Researcher: The target is the UPF0102 protein Jden_0993 from Jonesia: MTTRTYTLGQTGETYAAQWLQKRGYAILERNWRAAYPMRGEIDIIARDGATLVIVEVKTRTTQHCGHPSEAVTPRKLTQLRRLAAAWLTHAGVRPRELRFDVISVLAPSNRYATPTNEWHIDHLKDVRP

The starting nanobody, numbered sequentially along its chain, is: EVQLVESGGGLVQAGGSLRLFCAASGFTVSSYAMAWLRQAPGKRREWVALINTKGVTFYADSVKDRFTISRDNAKNTVSLQMNSLKPEDTAIYFCARDDNFDYDLWGQGTQVTVSS

Here is the predicted structure of the unmutated complex.
């Protein structure tokens, strides 16, 4: 078997990046990790005009798991802030604003018969604890 | 007066290569992030590549591993090496100065046409 298999999460992240690109975002990084010993990763780092946007992508197969904003805890947001600071140092850029977004991707029950570009996206801008 | 002038555009066969140049006058390119953007007919302008003041480079997913942005401080130029060109790379390519996430200076653009 020589076929590569992508996880549902990887498919959702790729779609989220493409979805943002079509809306004028510049995708600067995907799946970025800071140097050891800092743990964790940022799913998408994007530019929206003068704003650097840190995007957490959540892919799910059902809607009954609660509101999309509940997928980013205060602890996760704190981690994302630390990772963002590390990335800014690494990249040497100075955005005018920094924003944290959540993109929730709903994979439909018939996802193998449904083109990815028809999956449902909720984009929650500027999430805060 | 500050100015950016692009050159090197033209017609090229799919799979071919082309190198764009952006000559800056009135300022030092290494003091700013410098970017390439492109606009295809009927589409919005999209970001292609960026090189920051430290020489760190970033690329749009659609061009990653095919395009290389570079800076020549002695000549005060930025260039874009474009390899493995595809028809969907056809666009007007613009050089821009990026002052802290503000594209405050633009060149006139240079046309790149990739035939199948």
């Amino acid at each position: 078997m020589t076929t590569r298999t992508y996880t549902l999460g990887q498919t959702g992240e790729t779609y989220a990046a493409q979805w943002l690109q079509k809306r004028g975002y510049a995708i600067l990084e995907r799946n970025w990790r800071a140097a050891y010993p800092m743990r964790g990763e940022i799913d998408i780092i994007a530019r929206d005009g003068a704003t650097l946007v840190i995007v957490e992508v959540k892919t799910r197969t059902t809607q009954h798991c609660g509101h999309p904003s509940e997928a980013v805890t205060p602890r996760k947001l704190t981690q994302l802030r630390r990772l963002a600071a590390a990335w800014l140092t690494h990249a040497g850029v100075r955005p005018r604003e920094l924003r944290f977004d959540v993109i929730s991707v709903l994979a439909p029950s018939n996802r193998y018969a449904t083109p990815t570009n028809e999956w449902h996206i909720d984009h929650l801008k500027d999430v805060r604890p | 007066e500050v100015q950016l002038v692009e050159s090197g555009g033209g017609l090229v066969q799919a799979g071919g290569s082309l190198r764009l140049f952006c000559a800056a006058s009135g300022f030092t390119v290494s003091s700013y992030a410098m970017a390439w953007l492109r606009q295809a007919p009927g589409k919005r302008r999209e970001w292609v590549a960026l090189i920051n003041t430290k020489g760190v480079t970033f690329y749009a997913d659609s061009v990653k591993d095919r395009f290389t942005i570079s800076r020549d401080n002695a000549k005060n130029t930025v260039s874009l090496q474009m390899n493995s060109l595809k028809p969907e790379d056809t666009a007007i390519y613009f050089c821009a100065r990026d002052d802290n996430f503000d594209y405050d200076l633009w060149g006139q653009g240079t046309q790149v046409t990739v035939s199948s």

Modeller: All structures and binding outcomes here are computer predictions, not measurements.

Researcher: The first mutant carries D98V and F101M in the binder's CDR3 loop. D98 forms a salt bridge with target R47. F101 makes a backbone hydrogen bond to that arginine and nestles against target R47, A50, T51, L52, V93 and P95. Would these replacements make a poorer binder?

Modeller: Yes, a far poorer one is predicted, so the starting design remains the current lead. No reliable binding pose emerges. Valine cannot pair with a positive charge, and flexible methionine may fit less well than a flat ring, but their effects cannot be separated here.

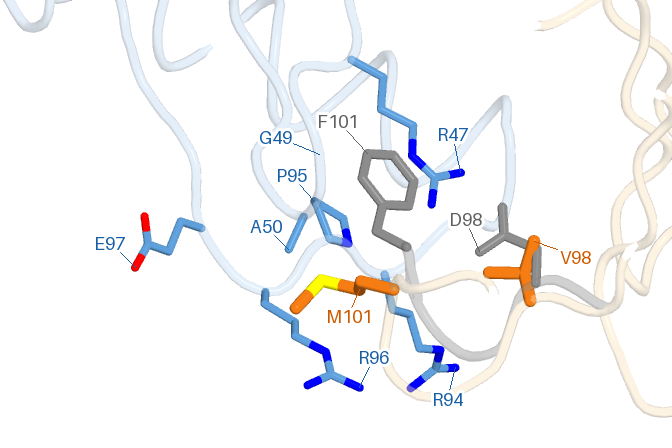
F101M and D98V laid onto the earlier pose, with old side chains gray, new ones orange and target residues, including R47, A50 and P95, blue. Each close-up shows one of several predicted models, with close polar atoms joined by dashes; some don't hold up in repeat predictions, and the text doesn't count them.

Researcher: Next come F58L in CDR2 and N100Q in CDR3. F58 rests on target W87 and A91, while N100 makes a backbone hydrogen bond to target R96. True or false: this mutant binds less tightly than the current lead.

Modeller: False; it is predicted to bind more tightly and becomes the current lead, carrying both replacements forward. L58 keeps the W87 contact but not A91, Q100 lies against target R94, and binder K54 loses touch with target G92. Leucine may suit the target's helix better, or the longer glutamine may reach a useful surface; either could account for the gain.

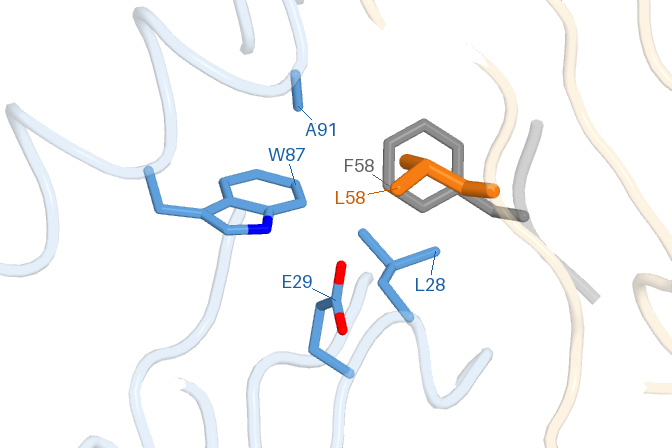
F58L beside target L28, E29, W87 and A91.

Researcher: Binder A33, in CDR1, has no lasting target contact, and L58 touches target W87. Suppose someone swaps in A33S and L58F. Is that an upgrade?

Modeller: No, a predicted downgrade, and neither is kept. S33 also finds no steady partner. F58 touches target W87 and A91 again, while binder framework residue W47 loses its contact with target I27. This hints that leucine suits position 58 better, although the serine could be responsible.

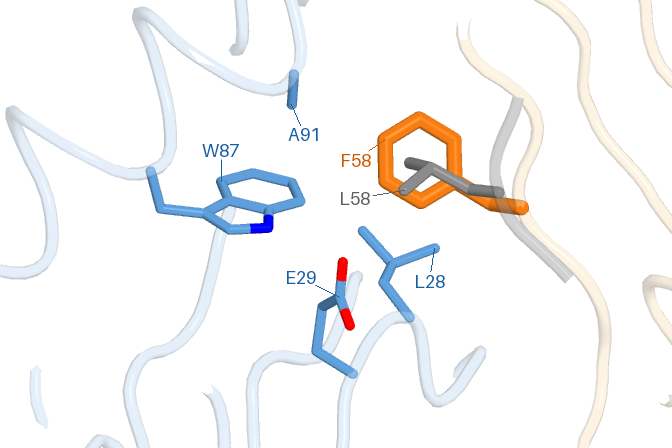
L58F beside target L28, E29, W87 and A91.

Researcher: D98Y replaces the binder aspartate that pairs with target R47. Would you keep this mutant or drop it?

Modeller: Drop it; predicted binding suffers badly, and the nanobody has no dependable placement. A short, negatively charged side chain seems to suit this spot beside the arginine, and tyrosine is both bulky and neutral.

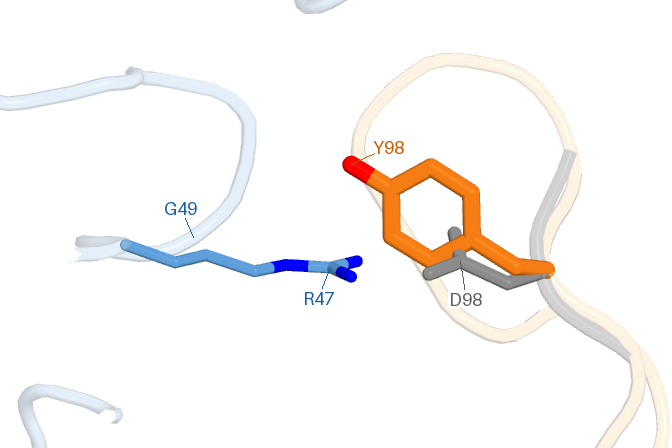
D98Y laid onto the earlier pose, near target R47 and G49.

Researcher: Binder L58 leans on target W87, and Y103 in CDR3 both hydrogen-bonds to target R47 and lies against it. Frankly, is L58I with Y103F bad news for binding?

Modeller: Yes, computed binding falls sharply, with no trustworthy pose, and the current lead stands. Isoleucine branches closer to the backbone than leucine, and phenylalanine lacks tyrosine's hydroxyl. This pair alone cannot show which matters.

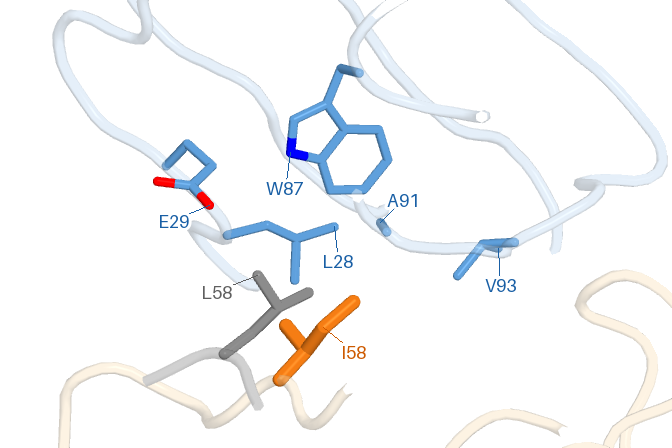
L58I among target L28, E29, W87, A91 and V93.

Researcher: L58H changes that same neighbour of target W87, and D99P changes a CDR3 residue that only grazes target R96. In what direction, if any, would they move binding?

Modeller: Steeply downward in the prediction, so both are discarded. The pose is too uncertain to read contacts from. Histidine brings polarity to a hydrophobic contact, and proline could distort the loop right beside binder D98; either might be costly.

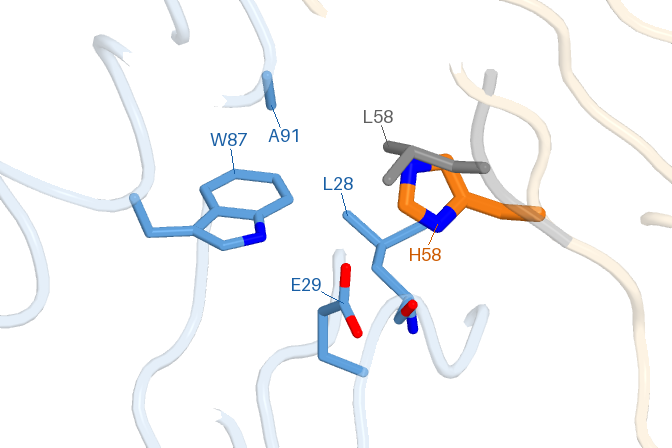
L58H near target L28, E29, W87 and A91.

Researcher: Suppose the binder carries D98Q, at the salt bridge to target R47. Would it become a poorer binder?

Modeller: Yes, it is expected to be much poorer, and the current lead keeps D98. No convincing pose appears. Glutamine can form hydrogen bonds, but it is longer than aspartate and uncharged, so polarity alone seems insufficient.

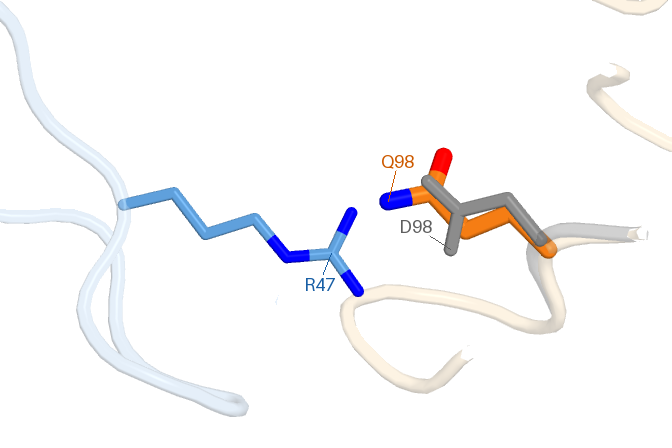
D98Q laid onto the earlier pose, with target R47.

Researcher: Binder L50, in CDR2, just brushes target V93. True or false: the L50Y mutant binds less tightly than the current lead.

Modeller: True, far less tightly as modelled, so leucine stays. Y50 does press against V93, but the nanobody shifts on the target. The larger ring probably makes room for itself at the expense of the overall fit.

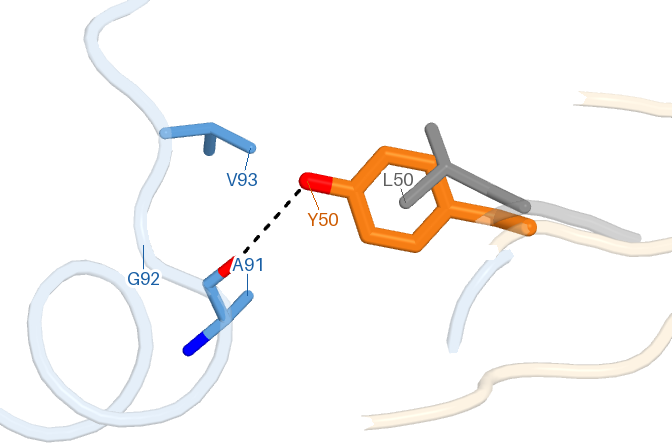
L50Y beside target A91, G92 and V93.

Researcher: Suppose Y103F goes in alone, where the binder's tyrosine lies along target R47 and hydrogen-bonds to it. Would that be an upgrade?

Modeller: No, a large predicted downgrade, and it is not kept. The pose becomes unreliable although only the hydroxyl is removed, which suggests that its hydrogen bond matters. This replacement could also explain the earlier loss with L58I, leaving isoleucine's own effect unknown.

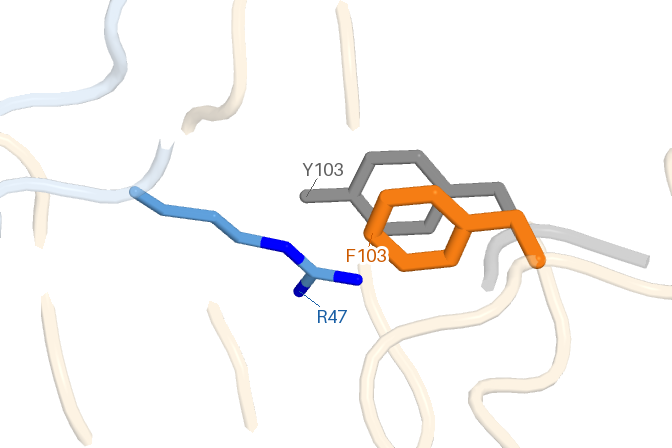
Y103F next to target R47.

Researcher: L58Y and D98W alter the binder's contact with target W87 and its salt bridge with target R47. Keep or drop?

Modeller: Drop them; computed binding is far weaker, with no well-defined pose. Tryptophan adds bulk and removes the charge, in line with the other losses at position 98. That leaves no way to judge tyrosine at 58 separately.

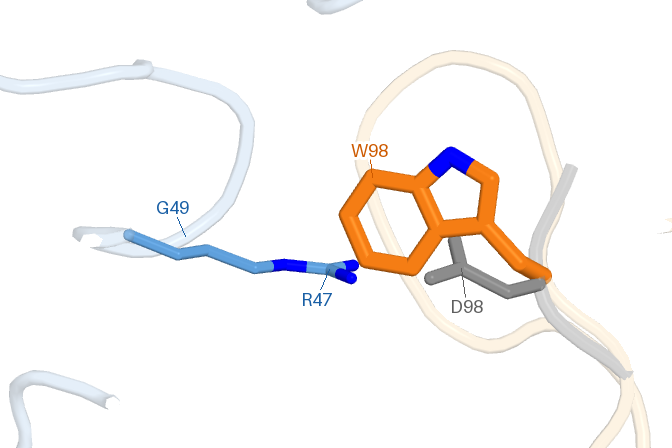
D98W laid onto the earlier pose, near target R47 and G49.

Researcher: Binder L58 sits against target W87, and Q100 against target R94. Plainly put, is L58F with Q100G bad news?

Modeller: Yes, predicted binding suffers greatly, and the current lead is unchanged. The mutant cannot be placed with confidence. Glycine removes the side chain beside R94 and may loosen CDR3, but phenylalanine at 58 also appears in an earlier weaker mutant, so both are suspects.

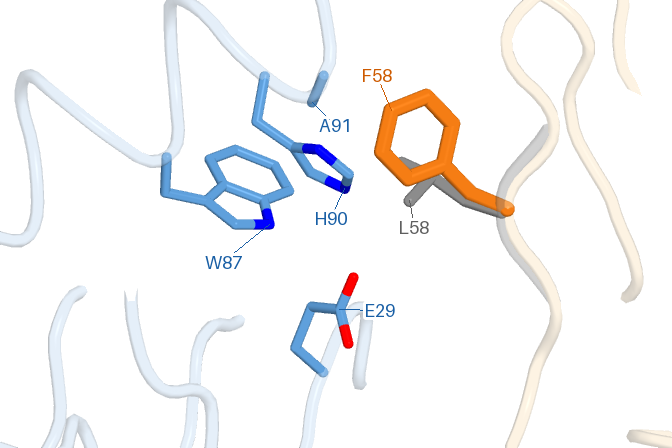
L58F laid onto the earlier pose, with target E29, W87, H90 and A91.

Researcher: Y103R replaces the binder ring that rests on target R47 and hydrogen-bonds to it. Which way, if any, would binding move?

Modeller: Far downward, by the prediction, so tyrosine stays. There is no reliable pose, but arginine would bring a positive charge next to R47. Like phenylalanine, it also fails to offer a ring and a hydroxyl together.

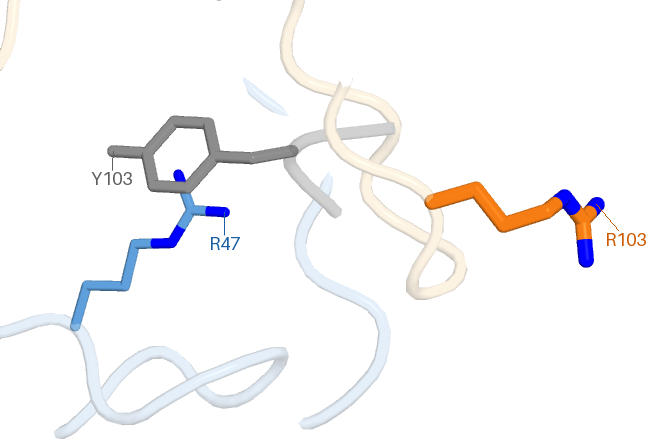
Y103R laid onto the earlier pose, with target R47.

Researcher: Suppose D98L and Q100D are both present, changing the binder's salt bridge to target R47 and its contact with target R94. Would that make a poorer binder?

Modeller: Yes, a much poorer one as computed, and neither goes forward. The pose is again uncertain. An aspartate two positions along apparently cannot make up for losing D98, and it may carry a cost of its own.

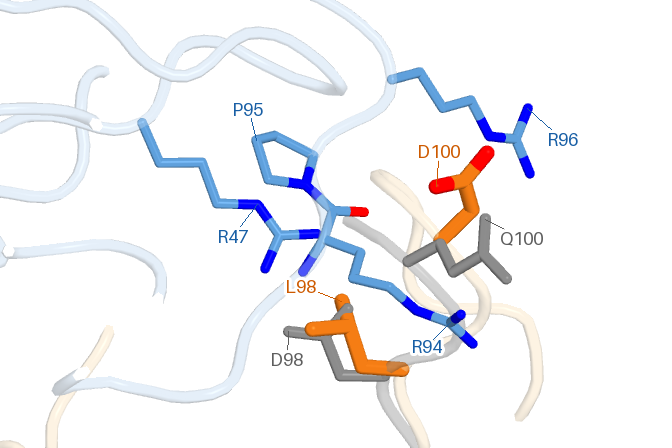
Q100D and D98L laid onto the earlier pose, near target R47, R94, P95 and R96.

Researcher: Binder N52, in CDR2, hydrogen-bonds to the backbone of target A91. True or false: the N52T mutant binds less tightly than the current lead.

Modeller: False; it is predicted to bind far more tightly and becomes the current lead. T52 keeps that hydrogen bond and also fits against target A91 and V93. Nearby, binder K54 regains a hydrogen bond to the backbone of target T89 and its contact with G92, while binder L58 now reaches target E29. Threonine probably suits this helix end because its hydroxyl can bond to exposed backbone while its methyl group meets small hydrophobic side chains.

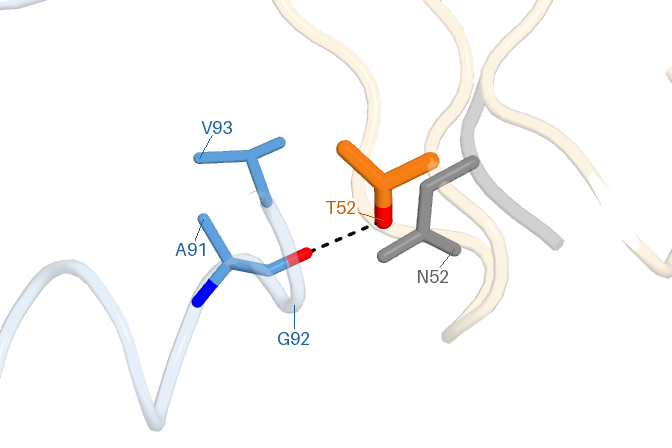
N52T beside target A91, G92 and V93.

Researcher: Binder D102, in CDR3, lies against target R96 and forms a salt bridge with it. Would swapping in D102Q be an upgrade?

Modeller: No, more of a wash in the prediction, so the current lead keeps aspartate. Q102 still touches R96 and makes a hydrogen bond in place of the salt bridge. A neutral polar partner seems enough for this arginine.

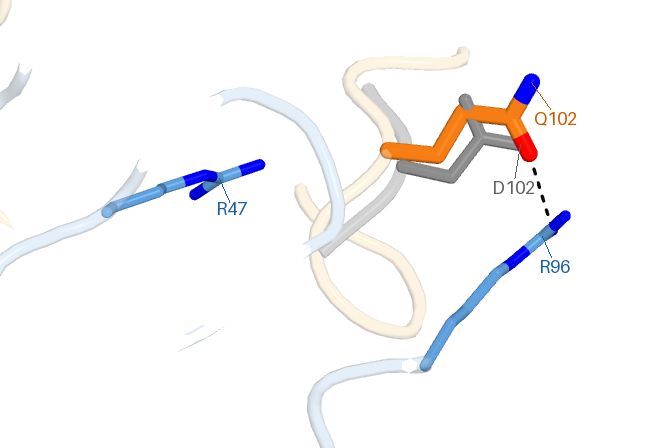
D102Q with target R47 and R96.

Researcher: D98E lengthens the binder's acidic partner for target R47 by one carbon. Would you keep it or drop it?

Modeller: Drop it; modelled binding suffers heavily. Yet E98 retains the salt bridge and also rests against R47, while binder D102 loses its close packing with target R96. These contacts hardly explain so large a loss. The extra length may strain the loop, and charge alone appears not to be enough.

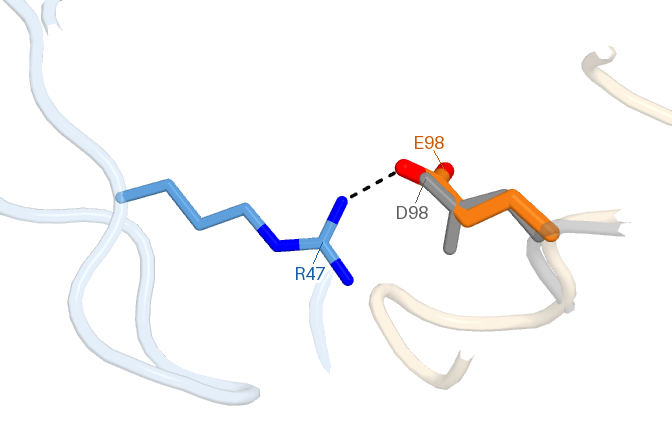
D98E next to target R47.

Researcher: Which design comes out best overall?

Modeller: The one carrying N52T, F58L and N100Q, which has a confidently modelled interface and is predicted to bind far better than the start: EVQLVESGGGLVQAGGSLRLFCAASGFTVSSYAMAWLRQAPGKRREWVALITTKGVTLYADSVKDRFTISRDNAKNTVSLQMNSLKPEDTAIYFCARDDQFDYDLWGQGTQVTVSS

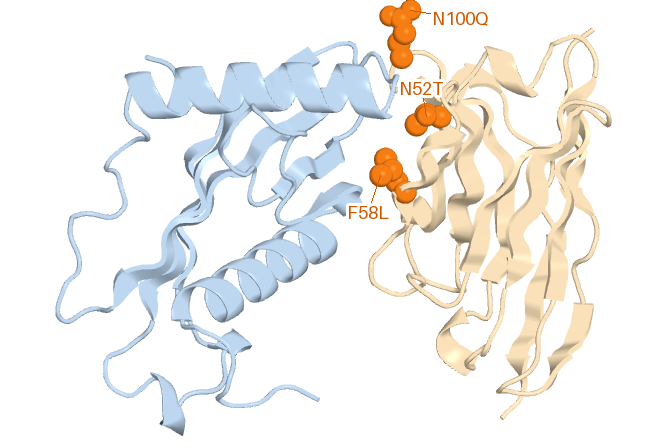
The whole final complex, with the target pale blue, the binder pale orange and the side chains that differ from the start as orange spheres.

Researcher: What does this target want from a binder?

Modeller: The predictions favor a precise CDR3 fit around target R47: a short acidic aspartate at binder position 98 and a tyrosine, hydroxyl included, at 103. Binder F101 covers a broad neighbouring patch, so its ring looks worth keeping, though it is never replaced alone. Position 102 accepts either aspartate or glutamine opposite target R96.

In CDR2, they favor threonine at 52, which combines a backbone hydrogen bond with compact packing at target A91 and V93. Binder L58 against target W87 and CDR3's Q100 against target R94 are favored as a pair. The binder framework contributes too, with W47 on target A26 and L28 and R44 bonding to the backbone of target K22, though neither is varied.

They argue against lengthening or neutralizing binder residue 98, putting phenylalanine or arginine at 103, and crowding position 50 with tyrosine. Proline at 99 and glycine at 100 also look risky, although each appears only alongside another replacement.